Side-chain choices for a minibinder against a Ly6/PLAUR domain protein

The target, phospholipase A2 inhibitor and Ly6/PLAUR domain-containing protein from Episquamata: MGFTNMASLSSLSFLLATLITQGSCLICETCQDPGKDCTGLSRTCGETEDTCLTFVGINSLWSEKITETIKVCSARSNCQPGPISVTINSEIHFRSASSCCQEDLCNKKKLDMPPENTTLNGLTCPTCFDLGSDQCEVIESLNCVGEDNHCITSSGTLIAGGVPMMFASRGCGSASACALPLDTDIYSAGLTFHLKKIGCSPAVKANST

The starting design, a 69-residue minibinder: DSYARAHIKFMYRLAEQLDNEDDRRYVEDLIDEYIRQHPGGDYDRADLEAFVGYIFRLVNELRELRRRQ

The two are predicted to dock like this:
């Protein structure tokens, strides 16, 4: 097309941009199931949801191992750096990974979860966990594992069966756990940890080698 | 079932948060009776989560009652 009708070209360009925007809504798989993968229905995302997210959690809760996968429409601002690992005590360990992608149904593929590393890494942190308070009294030190090279202090609200209670915890964690935004919900096995405060410091070398 | 075992352990850990021995025993007896009502260890997850919420609320209310005394 030449430039014989500039007003018509401008109107057509605007119309095409409008149609392209409406026809570009992202489509993601949505599901939540036990295990390292899930399969569910396709969902057209809302205008503010510009990414498909896959989340896999492999958690030890009071020494019981629970694995779950969630796939959802999300925003790129919710994409987390790297795997997250937090250990509160010998019975409670949270390990998760997420992946974001921006093509229709790109989250159908299984998320590759890094191998679990439970080897002691020579670092220690104070540990505690209390319910009903935003502070907890340190009762022991925890030997950190894998890439958990920070001491983490956190507090907020634990929700179980729809019922809230304050919690506080300290333990070992990955650097990526320190980067979690406040007001983030951490979901595991029907429990929701709503984070209000996070404190981090580098973990210290254990004196006894 | 690791899901059910984790939730049952959580409820006993909740009871352990109670400083009053009579309160702790009362809550533990409720958990014990719930388990007895599920011979074979088969739990519906929605029912289990609702019972966890009930125990969680009860523990919170007992702690608040004793804090005011």
């Amino acid at each position: 097309m030449g430039f014989t009708n500039m007003a018509s070209l401008s109107s057509l360009s605007f119309l095409l941009a409008t149609l392209i925007t409406q026809g570009s809504c992202l489509i993601c798989e949505t599901c939540q199931d036990p295990g390292k993968d899930c399969t569910g229905l396709s969902r057209t995302c809302g205008e503010t949801e510009d990414t498909c997210l896959t989340f896999v959690g492999i958690n030890s809760l009071w020494s019981e191992k629970i694995t779950e996968t969630i796939k959802v429409c999300s925003a790129r601002s919710n994409c987390q750096p790297g795997p997250i690992s937090v250990t509160i005590n010998s019975e409670i360990h949270f390990r998760s990974a997420s992946s974001c992608c921006q093509e229709d149904l790109c989250n159908k593929k299984k998320l590759d979860m890094p191998p679990e590393n439970t080897t002691l890494n020579g670092l220690t942190c104070p540990t505690c966990f209390d319910l009903g308070s935003d502070q907890c009294e340190v009762i022991e030190s925890l030997n950190c594992v894998g890439e958990d090279n920070h001491c983490i202090t956190s507090s907020g609200t634990l929700i179980a069966g729809g019922v809230p209670m304050m919690f506080a915890s300290r333990g070992c964690g990955s650097a990526s756990a320190c980067a979690l935004p406040l007001d983030t919900d951490i979901y595991s096995a029907g429990l929701t940890f709503h984070l209000k405060k996070i404190g981090c410091s580098p973990a210290v070398k254990a004196n006894s080698t | 079932d690791s899901y059910a075992r984790a939730h049952i352990k959580f409820m006993y850990r909740l009871a352990e948060q109670l400083d009053n021995e009579d309160d702790r025993r009362y809550v533990e007896d409720l958990i014990d009776e719930y388990i007895r009502q599920h011979p074979g260890g088969d739990y519906d997850r929605a029912d289990l989560e609702a019972f966890v919420g009930y125990i969680f609320r009860l523990v919170n209310e007992l702690r608040e009652l004793r804090r005011r005394q």

The site on the target combines strands and loops. W62, L158 and L191 offer nonpolar surface to the binder's helix 1, with acidic E64 and E91 nearby, while A160, V163, P164 and M165 face helix 3. All structures and binding changes here are computed predictions, not experimental observations. Each candidate is made from and compared with the reference, the best design so far.

Problem: Binder R13, in helix 1, lies against target W62 and forms a salt bridge with E91. What does R13K do?

Solution: Predicted binding is about the same, and the starting design remains the reference. Lysine keeps the W62 contact without the salt bridge, which suggests that the charge pair adds little.

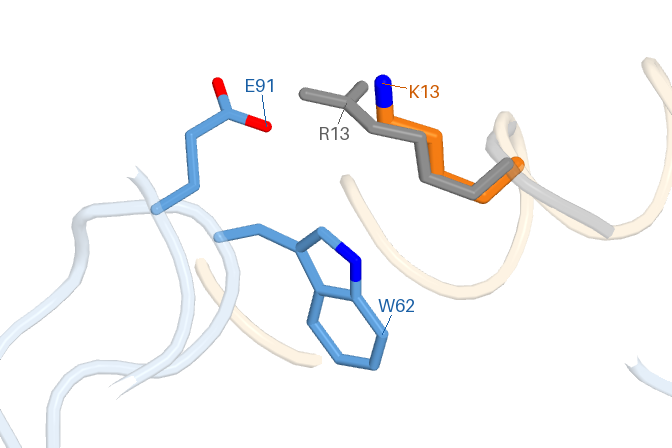
R13K is shown with the old side chain in gray, the new one in orange, and target W62 and E91 in blue. The close-ups each come from a single predicted structure, whose polar contacts are dashed; a bond that most other predictions lack is treated as absent in the text.

Problem: In helix 1, S2 grazes target E64, K65 and I66, F10 rests on target W62, L158 and L191, and Q17 scarcely reaches target L131. How do S2A, F10L and Q17L fare together?

Solution: They bring a predicted gain, and this candidate becomes the reference. A2 and L10 keep their predecessors' partners, while L17 settles against target L131 and M165. Binder L14 now meets M165 too, and binder N60 hydrogen-bonds to the backbone of target P164. Better nonpolar coverage may explain the gain, but no single mutation can take the credit.

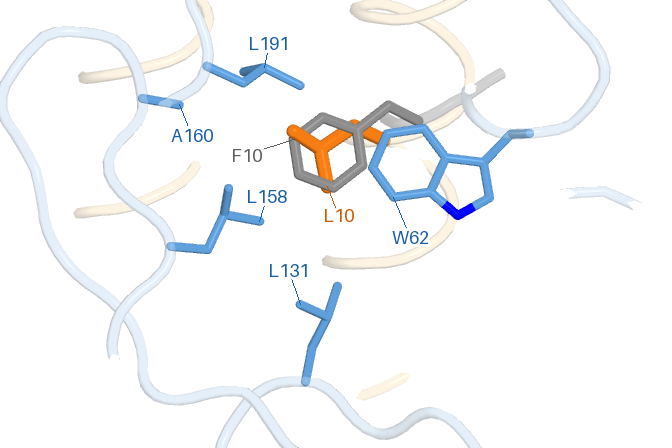
F10L is shown among target W62, L158 and L191.

Problem: The small A6 in helix 1 touches target E64. What follows from A6H?

Solution: A large loss is predicted. Histidine contacts target L61, E64 and I66 and hydrogen-bonds to the L61 backbone. Binder Y3 reaches I66, while binder H7 loses its packing against target A189. Partly burying a rigid, polar ring may cost more than the new contacts repay.

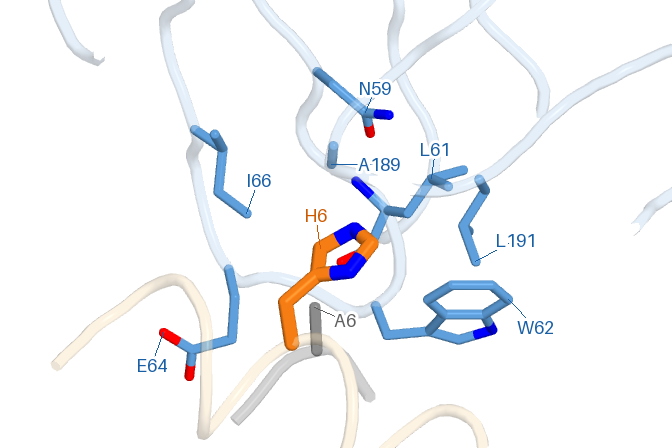
A6H appears with target L61, E64 and I66.

Problem: Binder L10 sits against target W62, L158 and L191. In helix 3, G53 skims target A160, G161 and V163, and F56 covers target L158, A160, V163, P164 and M165. What happens with L10G, G53N and F56Y?

Solution: The candidate shows a large predicted loss. It cannot be placed reliably on the target, so there are no new contacts to interpret. Removing the leucine side chain and putting flexible glycine in a helix could both hurt, but the mutations' effects cannot be separated.

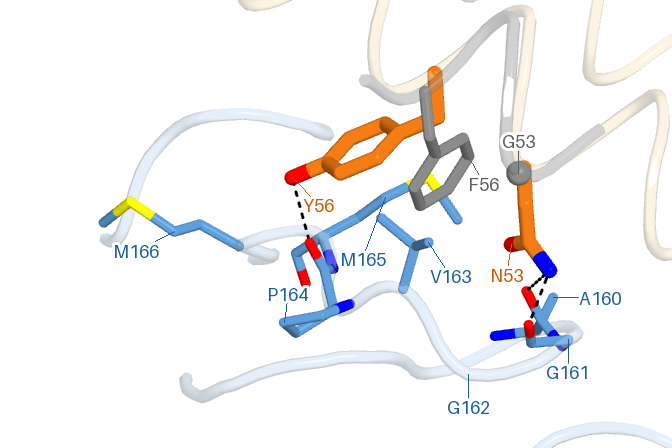
F56Y and G53N are drawn with target A160, G161, V163 and M165.

Problem: L17 in helix 1 leans on target L131 and M165. Does L17I matter?

Solution: It gives a predicted gain and is carried into the reference. Isoleucine has the same partners, but contacts shift in helix 3. V59 meets target M165, R63 touches target G132 and hydrogen-bonds to its backbone, and F56 leaves target P164. Branching closer to the backbone may let the helices seat more favorably.

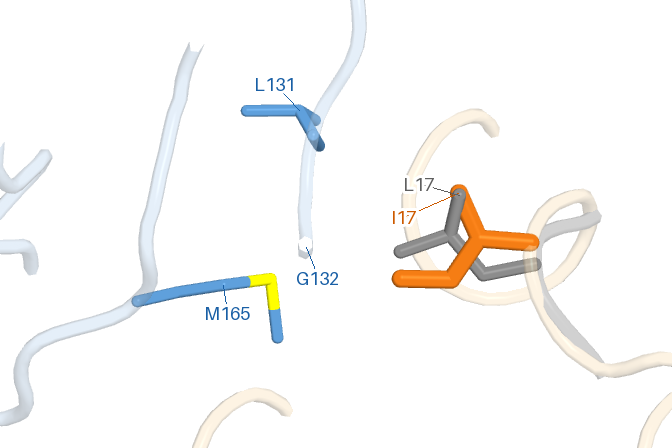
L17I is shown beside target L131, G132 and M165.

Problem: Binder F56 now contacts target L158, A160, V163 and M165. How does F56H compare?

Solution: The result is a predicted loss. Histidine hydrogen-bonds to the backbone of target A160 and V163 and lies against V163, P164 and M165. Its packing no longer includes L158 or A160, and binder V59 leaves M165. Polar bonds seem a poor exchange for nonpolar contact here.

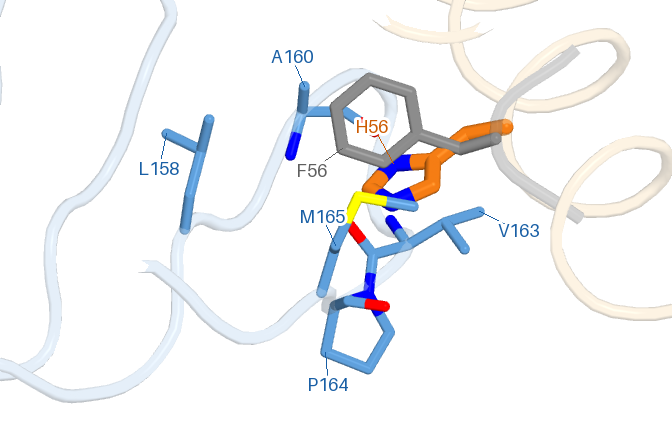
F56H appears with target L158, A160, V163 and M165.

Problem: Starting again from binder F56 on that nonpolar strand surface, what does M in its place, F56M, do?

Solution: A gain is predicted, and the reference takes on M56. Methionine contacts target A160, V163 and M165, though not L158. The contacts alone do not explain the gain, but a flexible nonpolar chain may fit more comfortably than a rigid ring.

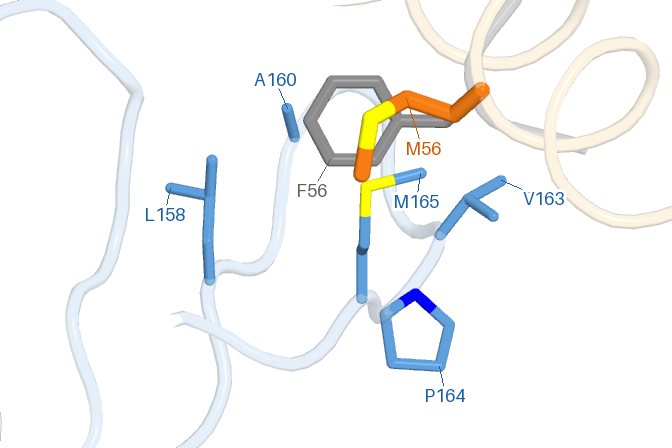
F56M is drawn with target L158, A160, V163 and M165.

Problem: Binder A6 offers only a methyl group to target E64. What is the effect of A6I?

Solution: Predicted binding holds level, so A6 stays. Isoleucine reaches target L61, W62, E64, I66 and A189, while binder H7 stops packing against A189. Since a larger side chain is tolerated, histidine's trouble probably lies in polarity or shape more than size.

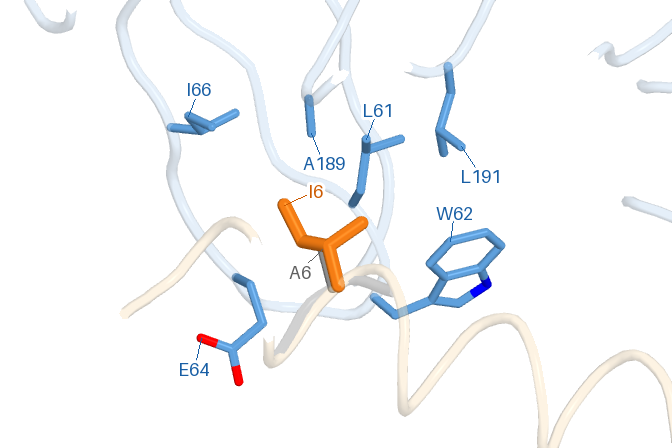
A6I is shown among target L61, W62, E64, I66 and A189.

Problem: N60 in helix 3 hydrogen-bonds to the backbone of target P164. What comes of lengthening it with N60Q?

Solution: There is no clear predicted change, and N60 stays. Glutamine keeps the bond and touches target M165, while binder V59 loses its M165 contact. The two shifts may cancel.

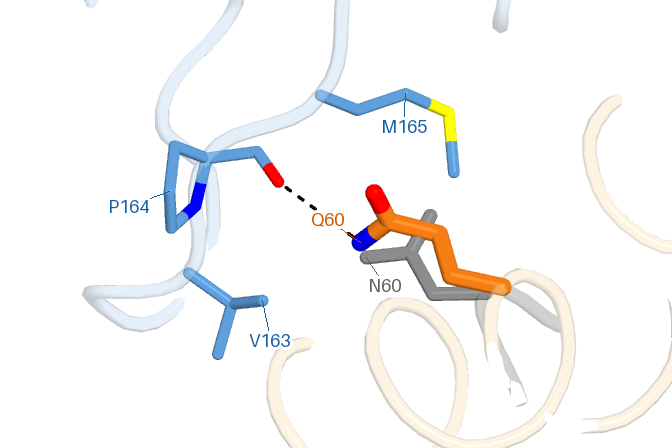
N60Q appears beside target V163, P164 and M165.

Problem: E49 in helix 3 only brushes target G161 and G190. How does the charge reversal E49K fare?

Solution: The prediction is essentially unchanged, and the mutation is not kept. Lysine rests against target G161, but these loop glycines offer no charged partner, which may be why the reversal matters little.

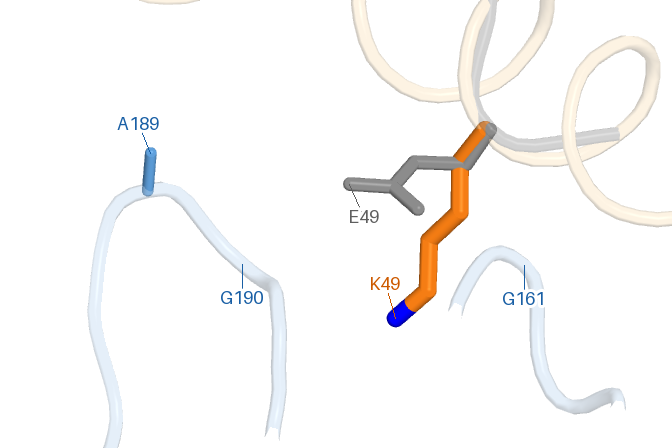
E49K is drawn with target G161, A189 and G190.

Problem: L14 in helix 1 touches target M165. In helix 3, V52 touches target A160, and M56 covers target A160, V163 and M165. What do L14M, V52Y and M56Y do together?

Solution: They produce a large predicted loss. M14 adds target L131, Y52 adds target G161, and binder R45 forms a salt bridge with target E68. However, Y56 and binder V59 both lack contact with M165, and binder H7 no longer packs against target A189. Two bulky tyrosines may unseat helix 3, though no mutation is tested alone.

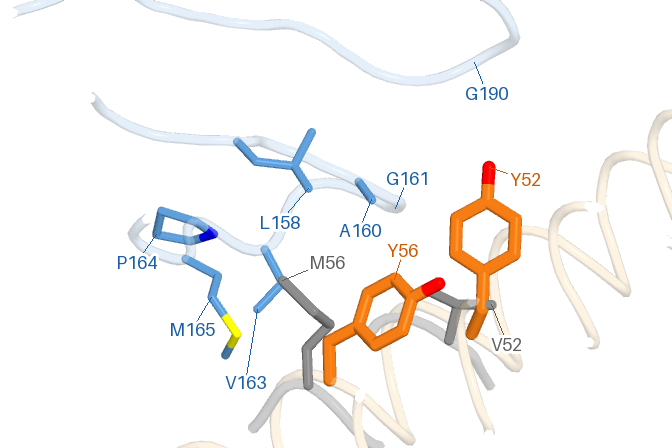
M56Y and V52Y are shown with target A160, G161, V163 and M165.

Problem: R57 in helix 3 lies along target V163. Does R57I make a difference?

Solution: Neither gain nor loss is predicted, so R57 remains. Isoleucine also touches V163, suggesting that its hydrocarbon and the stem of arginine serve equally well.

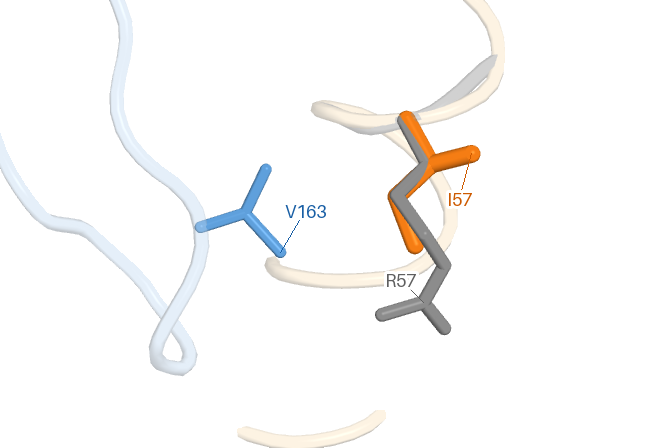
R57I appears next to target V163.

Problem: Binder E49 sits at the fringe of target G161 and G190. What happens with E49R?

Solution: The candidate is predicted to match the reference, which keeps E49. Arginine only grazes G161, consistent with a peripheral position that accepts either charge.

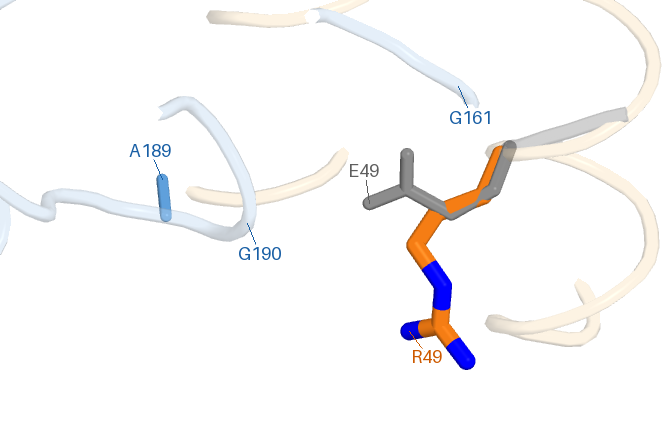
E49R is shown near target G161, A189 and G190.

Problem: Binder L10 nestles against target W62, L158 and L191. What does L10K do?

Solution: The predicted loss is large. Lysine hydrogen-bonds to target S63 and the L61 backbone and touches L61 and L191, but leaves W62 and L158. Binder R5 and A6 lose target E64, including the R5 salt bridge. New contacts elsewhere, such as a salt bridge from binder R45 to target E68, do not compensate. A charge in this nonpolar patch probably disturbs the seating of helix 1.

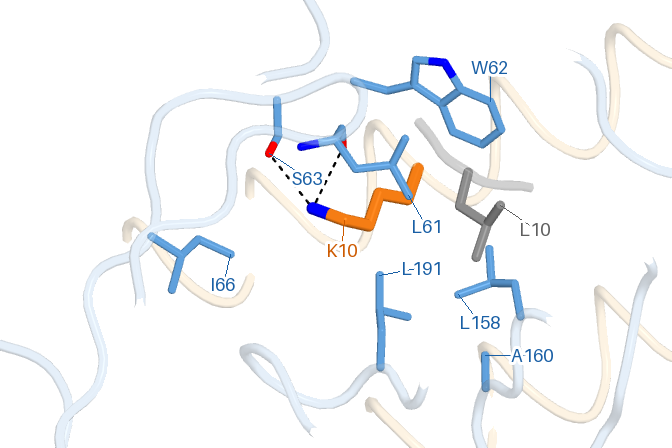
L10K is drawn among target L61, W62, S63, L158 and L191.

Problem: In helix 1, H7 contacts target A189 and L191 and hydrogen-bonds to the A189 backbone. R13 engages target W62 and E91, and I17 meets target L131 and M165. How do H7R, R13K and I17L fare?

Solution: Together they give a predicted loss. R7 keeps the backbone bond without the packing, and K13 keeps W62 without the salt bridge. L17 retains its partners, but binder V59 leaves M165. Since R13K alone is neutral and I17L undoes an earlier predicted gain, position 17 is a plausible cause, though H7R may contribute.

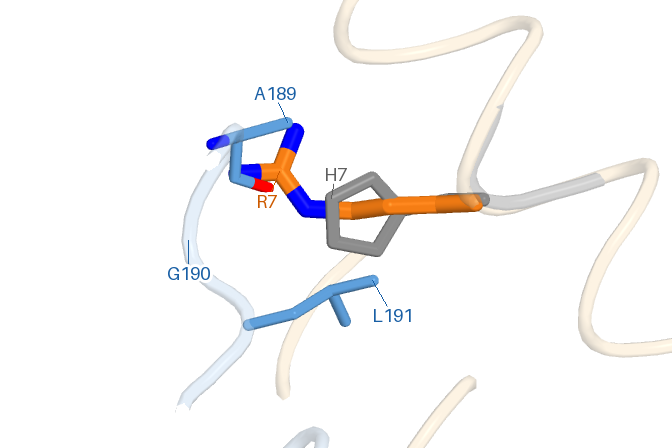
H7R appears with target A189, G190 and L191.

Problem: Binder R13 rests on target W62 and pairs with E91. What follows from removing its charge with R13I?

Solution: Predicted binding hardly moves, and R13 stays. Like lysine, isoleucine keeps W62 and gives up E91, again suggesting that the salt bridge is dispensable.

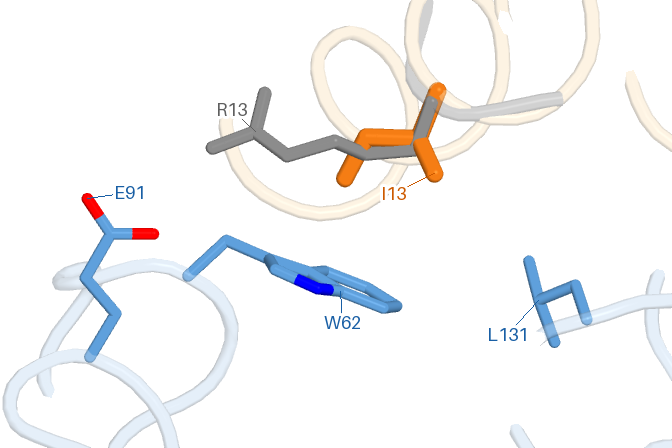
R13I is shown with target W62, E91 and L131.

Problem: Binder M56 lies across target A160, V163 and M165. What is the effect of M56K?

Solution: This mutation brings a large predicted loss. Lysine still touches A160 and V163 and hydrogen-bonds to the backbone of target L158 and V163, but both it and binder V59 lose M165. Stripping water from its charged tip probably costs more than those bonds return.

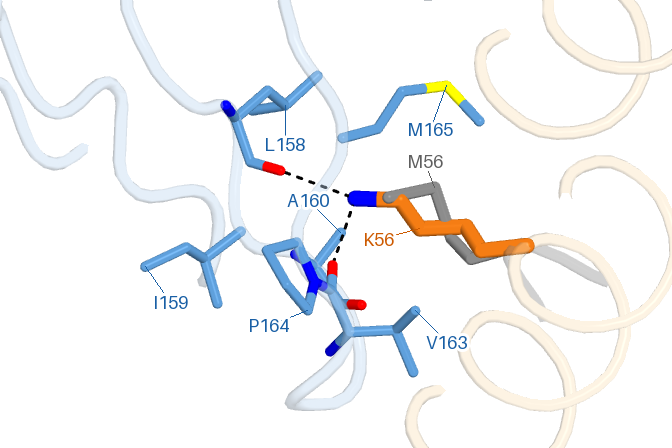
M56K is drawn with target L158, A160, V163 and M165.

The best design overall carries S2A, F10L, Q17I and F56M. It shows a large predicted gain over the start, and its interface is modelled with confidence.

Its sequence: DAYARAHIKLMYRLAEILDNEDDRRYVEDLIDEYIRQHPGGDYDRADLEAFVGYIMRLVNELRELRRRQ

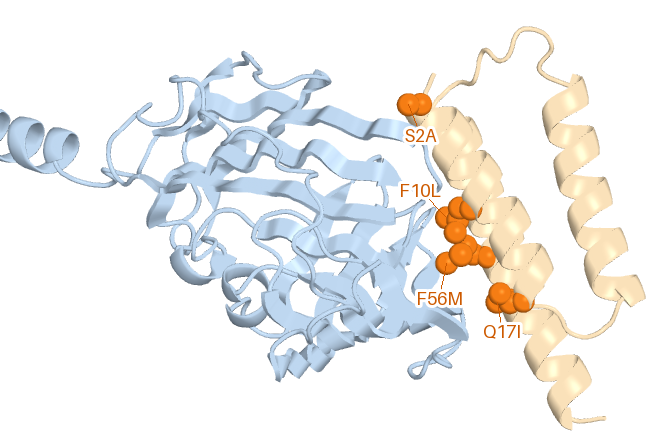
The whole final complex is shown with the target in pale blue, the binder in pale orange, and side chains that differ from the start as orange spheres.

The predictions favor nonpolar, nonaromatic side chains at the heart of this interface: leucine at binder position 10 against target W62, L158 and L191, isoleucine at 17 against target L131 and M165, and methionine at 56 against target A160, V163 and M165. Single mutations support the choices at 17 and 56, whereas leucine's advantage over phenylalanine at 10 is never isolated.

Around this core, binder L14 and V59 help cover target M165, binder R5 and K9 pair with target E64, and binder H7, K9, N60 and R63 hydrogen-bond to the target backbone, although the separate value of these contacts is largely untested. Binder positions 13, 49, 57 and 60 tolerate the substitutions tried, and position 6 accepts alanine or isoleucine. The predictions disfavor lysine at 10 or 56 and histidine at 6 or 56, even though each makes new hydrogen bonds. Glycine at 10 and tyrosine at 52 or 56 are also suspect, but on the evidence of combined mutations only.